# A nanobody against a Devosia toxin

The surface covered by this binder lies on a toxin from Devosia. At its centre is a loop bearing histidine, phenylalanine, methionine and glycine. Strands alongside contribute arginines, a glutamate and a tryptophan, so greasy and charged side chains sit close together.

Target sequence, possibly a single domain of the toxin: MPPPRISPAAQQDIDEIYLYGVLTYGPKQADSYTNSLRGAVLLIAEHPFMGRERDEVRPPIRLWHHEAHHLFYDLIDGTVVVQRVLHHSADWTELF

The binder is a nanobody, with this starting sequence: QVQLVESGGGLVQAGGSLRLSCAASGSTSNIHFTGWYRQAPGKQRELVAAIFDDGDTEYADSVKGRFTLSRDNAKNTVYLQMNSLKPEDTAVYYCNVIMHKSYWGQGTQVTVSS

Predicted starting complex, target first:
């Protein structure tokens, strides 16, 4: 099973989450949350169908809710690719 | 700790029906996903059907119209009704439940004779 990939946009989203966490809660809590996001990505890679498919956008994307954020991902040639990591309150359909 | 008990497998003739059950017990709060997977000898495990926390379902194309998921929340049990069974449905069927981590049942054999 190929390892999951993180798109450039998703990596930027994660970097911004980390920076916000450091500035708001301190580096210890930001590290802990970012590690939990990594855990969620690995769980998705093991179970690619666990996120609900959302067809509000074309092509459809899968969504998994993790704490304060949604992980948006698809399957490309059998590989999970995390495309965005957005706050769960975001209007995400206009971003795809 | 969560335990999954699968039941309902067996031998059936083509065109027949079986109902599989996946009963979850233990610390079963916040089940986000319950899926049935199957694996035939020499093949990769594949998703057959899934039910999400909001009740939405997904089915593999090969089973659409023949298989139906249902959930009994009072019993923490998900059922897979398999109708119009074909020899190619022969496999070990596994229940997968996802909460904060993944849990698998032991598997139940389904054999469809021609």
């Amino acid at each position: 099973m190929p390892p999951p990939r993180i798109s450039p946009a998703a990596q930027q989203d994660i970097d911004e989450i980390y920076l916000y966490g450091v500035l708001t809660y301190g580096p210890k809590q930001a590290d802990s949350y970012t590690n939990s996001l990594r855990g969620a990505v690995l769980l998705i890679a093991e179970h690619p169908f666990m996120g609900r498919e959302r067809d509000e956008v074309r092509p459809p994307i899968r969504l998994w809710h993790h704490e304060a954020h949604h992980l948006f991902y698809d399957l490309i040639d059998g590989t999970v690719v995390v495309q965005r990591v957005l706050h769960h309150s975001a209007d995400w359909t206009e971003l795809f | 700790q969560v335990q999954l008990v699968e039941s309902g497998g067996g031998l059936v003739q083509a065109g027949g029906s079986l109902r599989l059950s996946c009963a979850a017990s233990g610390s079963t709060s916040n089940i986000h996903f319950t899926g049935w997977y199957r694996q035939a000898p020499g093949k990769q495990r594949e998703l057959v059907a899934a039910i999400f926390d909001d009740g939405d379902t997904e089915y593999a194309d090969s089973v659409k119209g023949r298989f139906t998921l249902s959930r009994d929340n009072a019993k923490n049990t998900v059922y897979l009704q398999m109708n119009s069974l074909k020899p190619e449905d022969t496999a070990v069927y596994y229940c997968n439940v996802i909460m904060h981590k993944s849990y698998w049942g032991q598997g139940t054999q389904v054999t469809v004779s021609s």

Numbering runs sequentially along each chain and follows no antibody scheme. All structures and binding effects here are computed estimates, and none has been measured.

At the start, the binder's CDR1 meets the target's Phe49, Met50 and Trp64. CDR2 runs from the same target loop to Arg52 and Arg62, while CDR3 lies against His47, Met50 and Trp64. Each mutant carries one change to the binder and is compared with the baseline, meaning the best design so far.

## CDR2 and CDR3 across the patch

In simulations of the complex, the D56S mutant binds about as favorably as the baseline. The binder's Asp56, in CDR2, rests against the target's Arg52 and forms a salt bridge with it. Serine stays in contact and offers a hydrogen bond instead. A negative charge therefore seems dispensable here, perhaps because the binder's Asp54 also pairs with that arginine. With nothing gained, the baseline keeps Asp56.

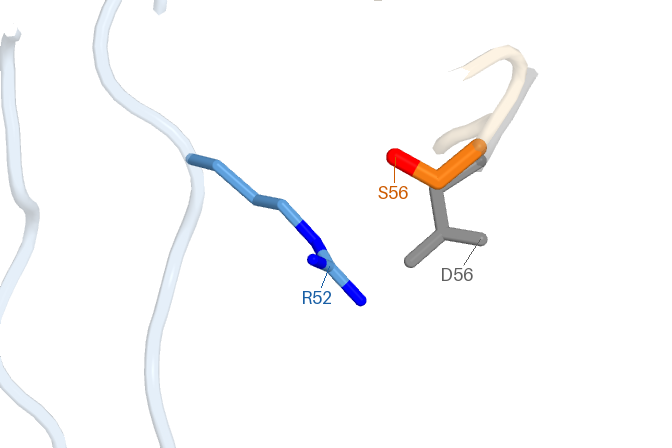
D56S beside the target's Arg52, with the old side chain in gray, the new one in orange and the target in blue. Throughout, dashed lines are the polar contacts of just the one model drawn; some don't hold up in repeat predictions, and the text doesn't count them.

With I98V the binder is modified in CDR3, and its predicted affinity falls sharply. Ile98 nestles among the target's His47, Met50 and Trp64. Valine is also branched and hydrophobic, but one carbon shorter, and the mutant cannot be placed on the target with confidence. We thus have no reliable new contacts to read, though a plausible inference is that this site needs the full reach of isoleucine.

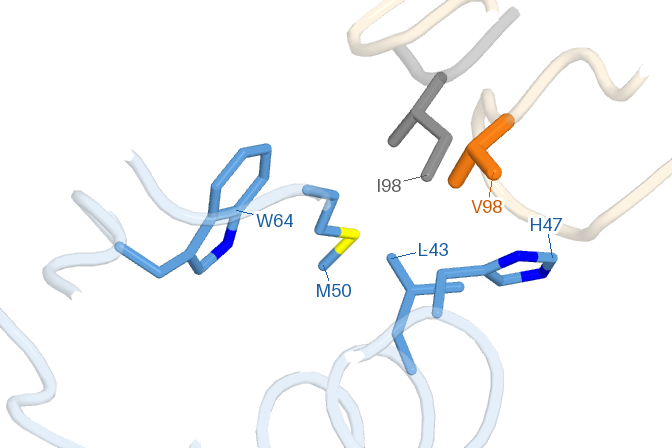
I98V with the target's Leu43, His47, Met50 and Trp64.

For F52E, the direction of predicted binding is steeply downward. The binder's Phe52, in CDR2, lies across the target's Met50, Gly51 and Arg52. Glutamate might in principle pair with the arginine, yet no dependable binding arrangement emerges. Glycine leaves the backbone exposed for a flat ring to cover, and a flexible, charged side chain is probably a poor substitute.

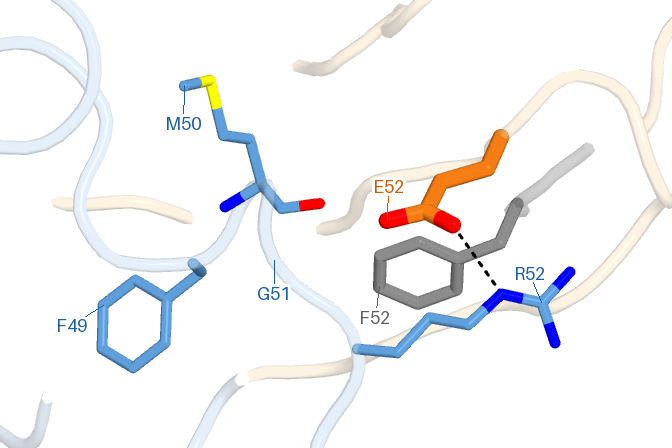
F52E with the target's Phe49, Met50, Gly51 and Arg52.

Following M99R, modelled binding is essentially unaltered. Met99 of CDR3 only grazes the target's Trp64, and arginine does the same. Elsewhere, the binder's Phe33 loses contact with the target's Phe49 at no evident cost. Position 99 appears peripheral enough to accept a charge, but the change is not carried forward.

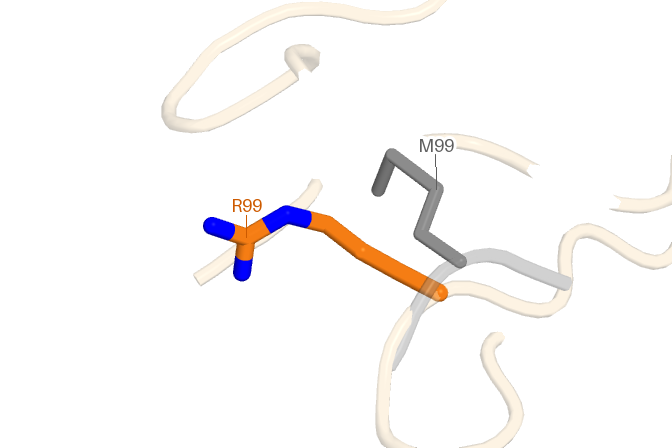
M99R, with no target residue near enough to be drawn.

Our model estimates that E58W greatly diminishes binding. Glu58 of CDR2 has mixed surroundings: it forms a salt bridge with the target's Arg62 but sits near the like-charged Glu53. Tryptophan would remove both the attraction and the repulsion while adding considerable bulk, and the mutant's position on the target is uncertain. The salt bridge may be worth more than the repulsion costs.

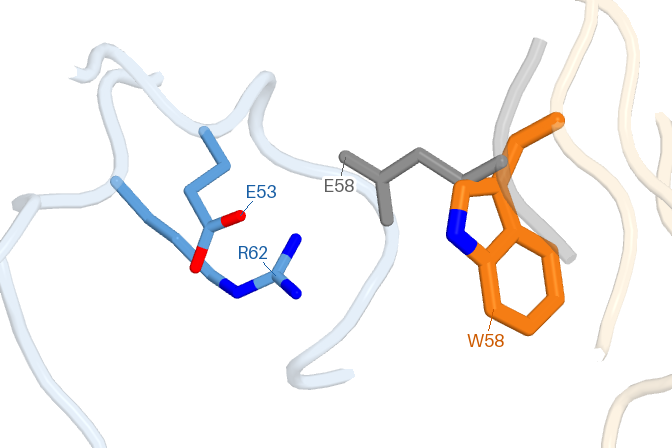
E58W with the target's Glu53 and Arg62.

## Around the target's His47, Phe49 and Met50

As for F33L, predicted binding suffers. Phe33, in CDR1, leans against the target's Phe49 and Met50, both good partners for an aromatic ring. Leucine preserves the greasy character but lacks the broad, flat face, and it yields no trustworthy model of the complex. Hydrophobicity alone seems insufficient here.

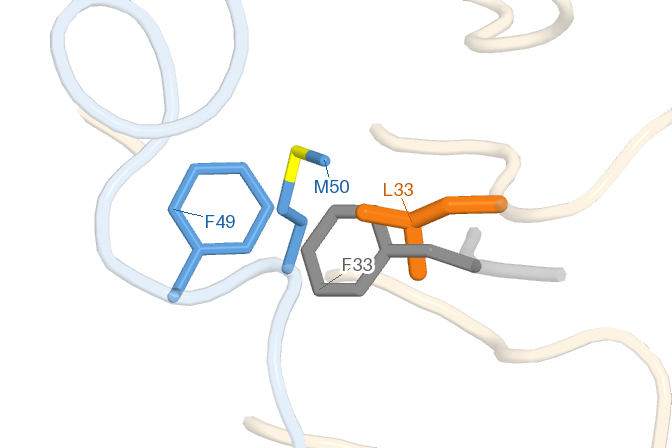
F33L with the target's Phe49 and Met50.

Simulated with the target, the F52T mutant binds far less favorably than the baseline. Threonine is too short to span the target's Met50, Gly51 and Arg52 as the binder's Phe52 does, and the prediction settles on no convincing arrangement. Since threonine is neutral, charge is unlikely to be the whole explanation for the glutamate result. Both changes remove the ring.

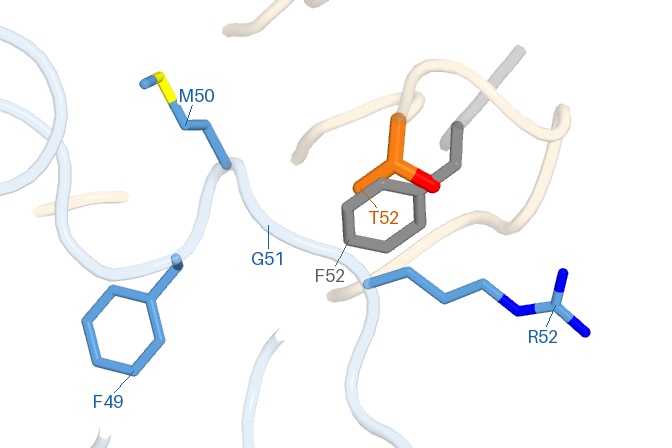
F52T with the target's Phe49, Met50, Gly51 and Arg52.

Through S102T the binder is altered in CDR3, and its computed affinity drops a long way. Ser102 sits against the target's His47 and hydrogen-bonds to it. Threonine retains a hydroxyl, yet the mutant finds no reliable placement. Its extra methyl group may crowd the histidine or turn the hydroxyl away, a reminder that chemically similar residues can need different amounts of room.

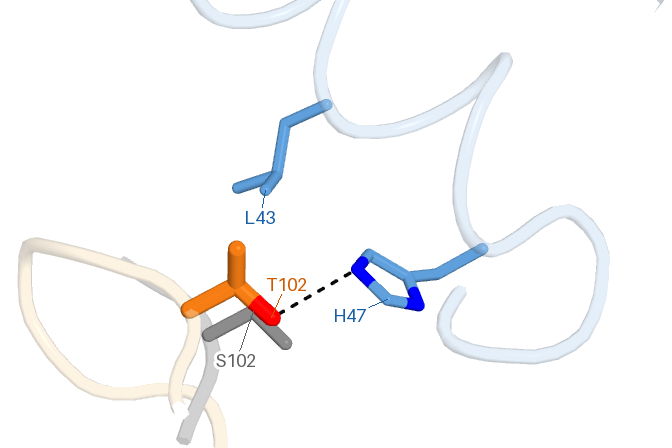
S102T with the target's Leu43 and His47.

With F33P, the predicted trend in binding is strongly downward. Proline removes the ring that meets the target's Phe49 and Met50, and how this mutant would sit is unresolved. It also restricts the backbone and lacks an amide hydrogen, so it may distort CDR1. That could explain why the setback is large where leucine's is more moderate.

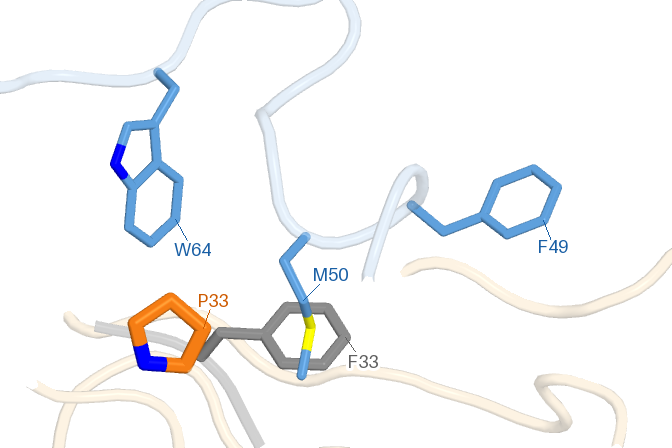
F33P with the target's Phe49, Met50 and Trp64.

After N96R, modelled binding is much reduced. Asn96, at the base of CDR3, makes only glancing contact with the target's His47, and the arginine mutant gives no credible complex. So faint a contact does not explain so large a loss. Possibly a long, charged side chain has no room here, or it disturbs the shape of CDR3.

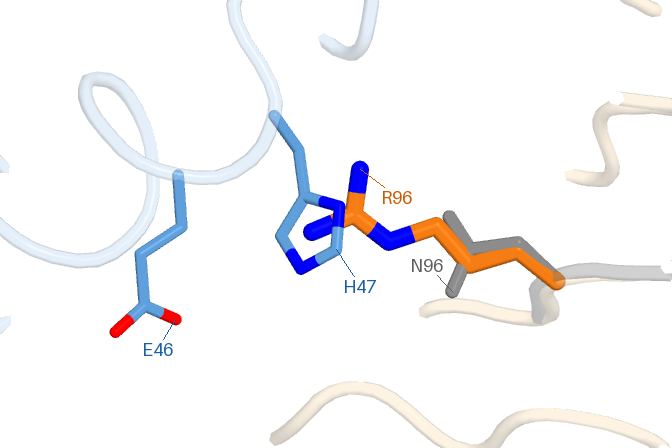
N96R laid onto the earlier design's pose, with the target's Glu46 and His47.

The model estimates that S102H weakens binding severely. Histidine replaces the small hydroxyl that bonds to the target's His47 with a whole ring, and the binder's placement again becomes doubtful. Both threonine and histidine can form hydrogen bonds, and both are larger than serine. The simplest reading is that space at position 102 is tight.

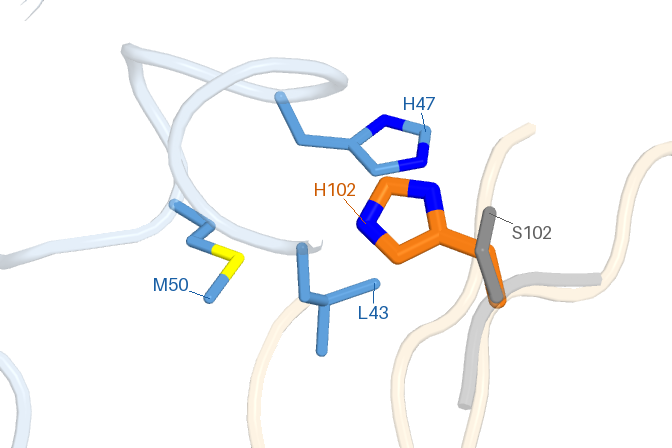
S102H laid onto the earlier design's pose, with the target's Leu43, His47 and Met50.

## CDR2 and the target's arginines

In the case of E58R, predicted binding suffers badly. Reversing the charge could attract the target's Glu53, but it also replaces the salt bridge to Arg62 with a likely repulsion. No well-supported complex results. Together with the tryptophan mutant, this suggests that position 58 needs its acid, although both replacements are also bulkier than glutamate.

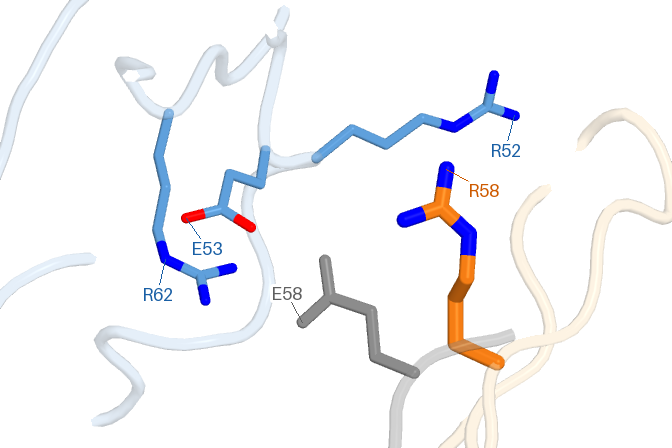
E58R with the target's Arg52, Glu53 and Arg62.

In simulation, the F52Y mutant binds far more favorably than the baseline. Tyrosine preserves the ring's contacts with the target's Met50, Gly51 and Arg52 and adds a hydrogen bond to the backbone of Phe49. The added hydroxyl probably anchors a ring that already fits, gaining a polar partner without giving up surface. This mutant becomes the baseline.

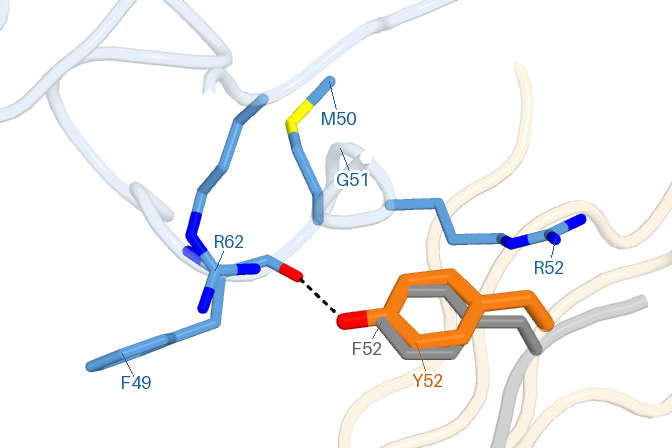
F52Y with the target's Phe49, Met50, Gly51, Arg52 and Arg62.

When D56H is added to the binder, its predicted affinity rises. His56 stays against the target's Arg52, exchanging the aspartate's salt bridge for a hydrogen bond, and the binder's Tyr52 gains a hydrogen bond to the target's Arg62. Serine made a similar exchange without benefit, although before Tyr52 was present. The gain may therefore come from the ring lying against the arginine, or from better seating of Tyr52. The baseline now carries F52Y and D56H.

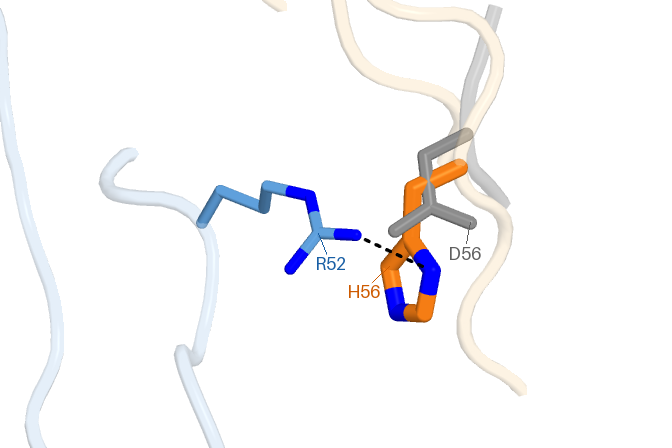
D56H beside the target's Arg52.

For Y52V, computed binding heads sharply downward. The binder's Tyr52 covers the target's Met50, Gly51 and Arg52 while hydrogen-bonding to Arg62 and the Phe49 backbone. Valine has neither the reach nor the hydroxyl, and leaves the binding arrangement uncertain. Charged, small polar and small hydrophobic replacements have all fared poorly here, which points to a need for an aromatic ring.

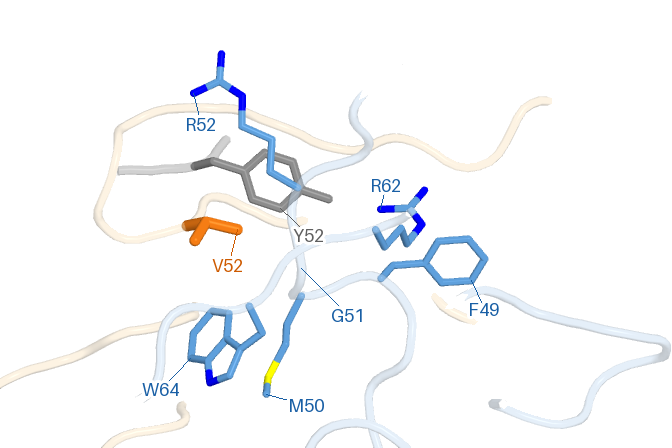
Y52V with the target's Phe49, Met50, Gly51, Arg52, Arg62 and Trp64.

Following H56W, predicted binding stays about level. Tryptophan still lies against the target's Arg52 but lacks the histidine's hydrogen bond, and the binder's Glu58 is no longer close to the target's Glu53. These effects may offset each other, or ring contact may simply matter more than the hydrogen bond. The baseline retains His56.

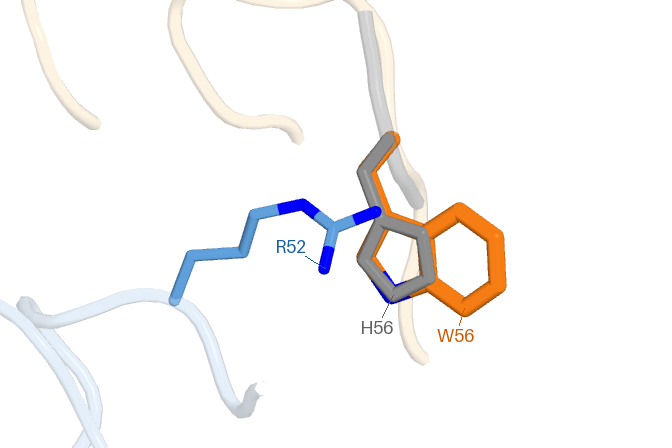
H56W beside the target's Arg52.

## CDR1 and the strand bearing Trp64

Our model estimates that H32Q boosts binding. His32 of CDR1 touches the target's Trp64. Glutamine keeps that contact, extends to His65 and hydrogen-bonds to its backbone, which a flexible side chain ending in an amide is well suited to do. Elsewhere, the binder's Ile98 gains contact with the target's Leu43, while His56 loses its hydrogen bond to Arg52. The new backbone bond is a likely contributor, though a small shift of the whole binder may help too. This change is kept.

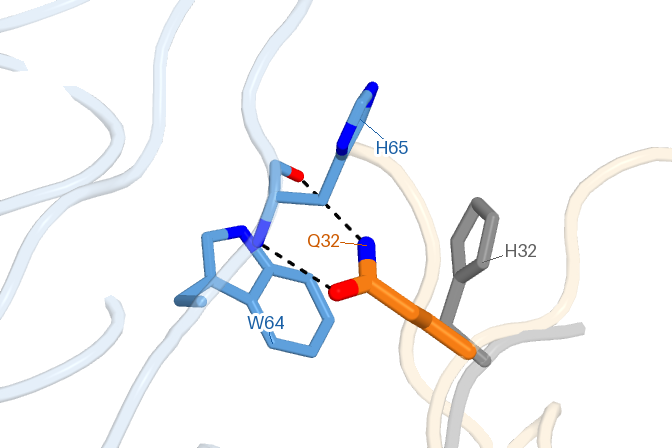
H32Q with the target's Trp64 and His65.

## The interface as a whole

The best design combines H32Q, F52Y and D56H. It is predicted to bind far better than the starting nanobody, and its interface is modelled with confidence.

Final sequence: QVQLVESGGGLVQAGGSLRLSCAASGSTSNIQFTGWYRQAPGKQRELVAAIYDDGHTEYADSVKGRFTLSRDNAKNTVYLQMNSLKPEDTAVYYCNVIMHKSYWGQGTQVTVSS

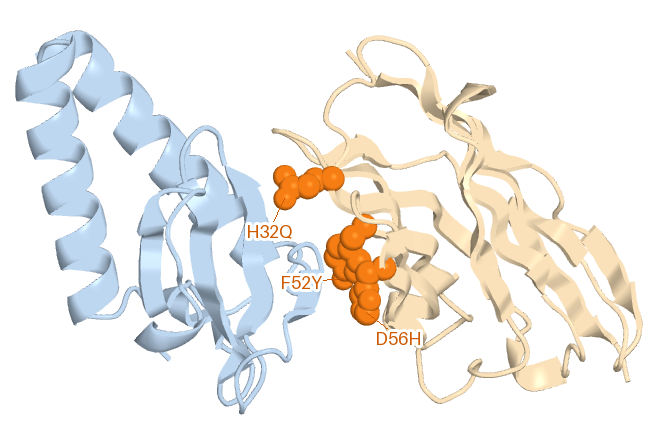
The whole final complex, with the target in pale blue, the binder in pale orange and the side chains that differ from the start as orange spheres.

The predictions favor a binder that covers the target's loop with closely fitting hydrophobic side chains and secures them with hydrogen bonds to the target's backbone. Binder position 52 calls for an aromatic ring, preferably tyrosine, whose hydroxyl reaches the Phe49 backbone and Arg62. Phenylalanine suits position 33, against the target's Phe49 and Met50, and isoleucine suits position 98, among Leu43, His47, Met50 and Trp64.

Around this centre, the predictions favor glutamine at binder position 32 for the target's His65 backbone, a small serine at 102 for His47, and glutamate at 58 for Arg62. Position 56 is more permissive, with histidine and tryptophan doing about equally well against the target's Arg52. The binder's Asp54, Leu47 and Trp104 also make contact, but their importance is untested.

The changes to avoid, on these predictions, are removing the rings at binder positions 33 and 52, shortening Ile98, enlarging Ser102, placing arginine at 96, and replacing Glu58 with a bulky or positive side chain.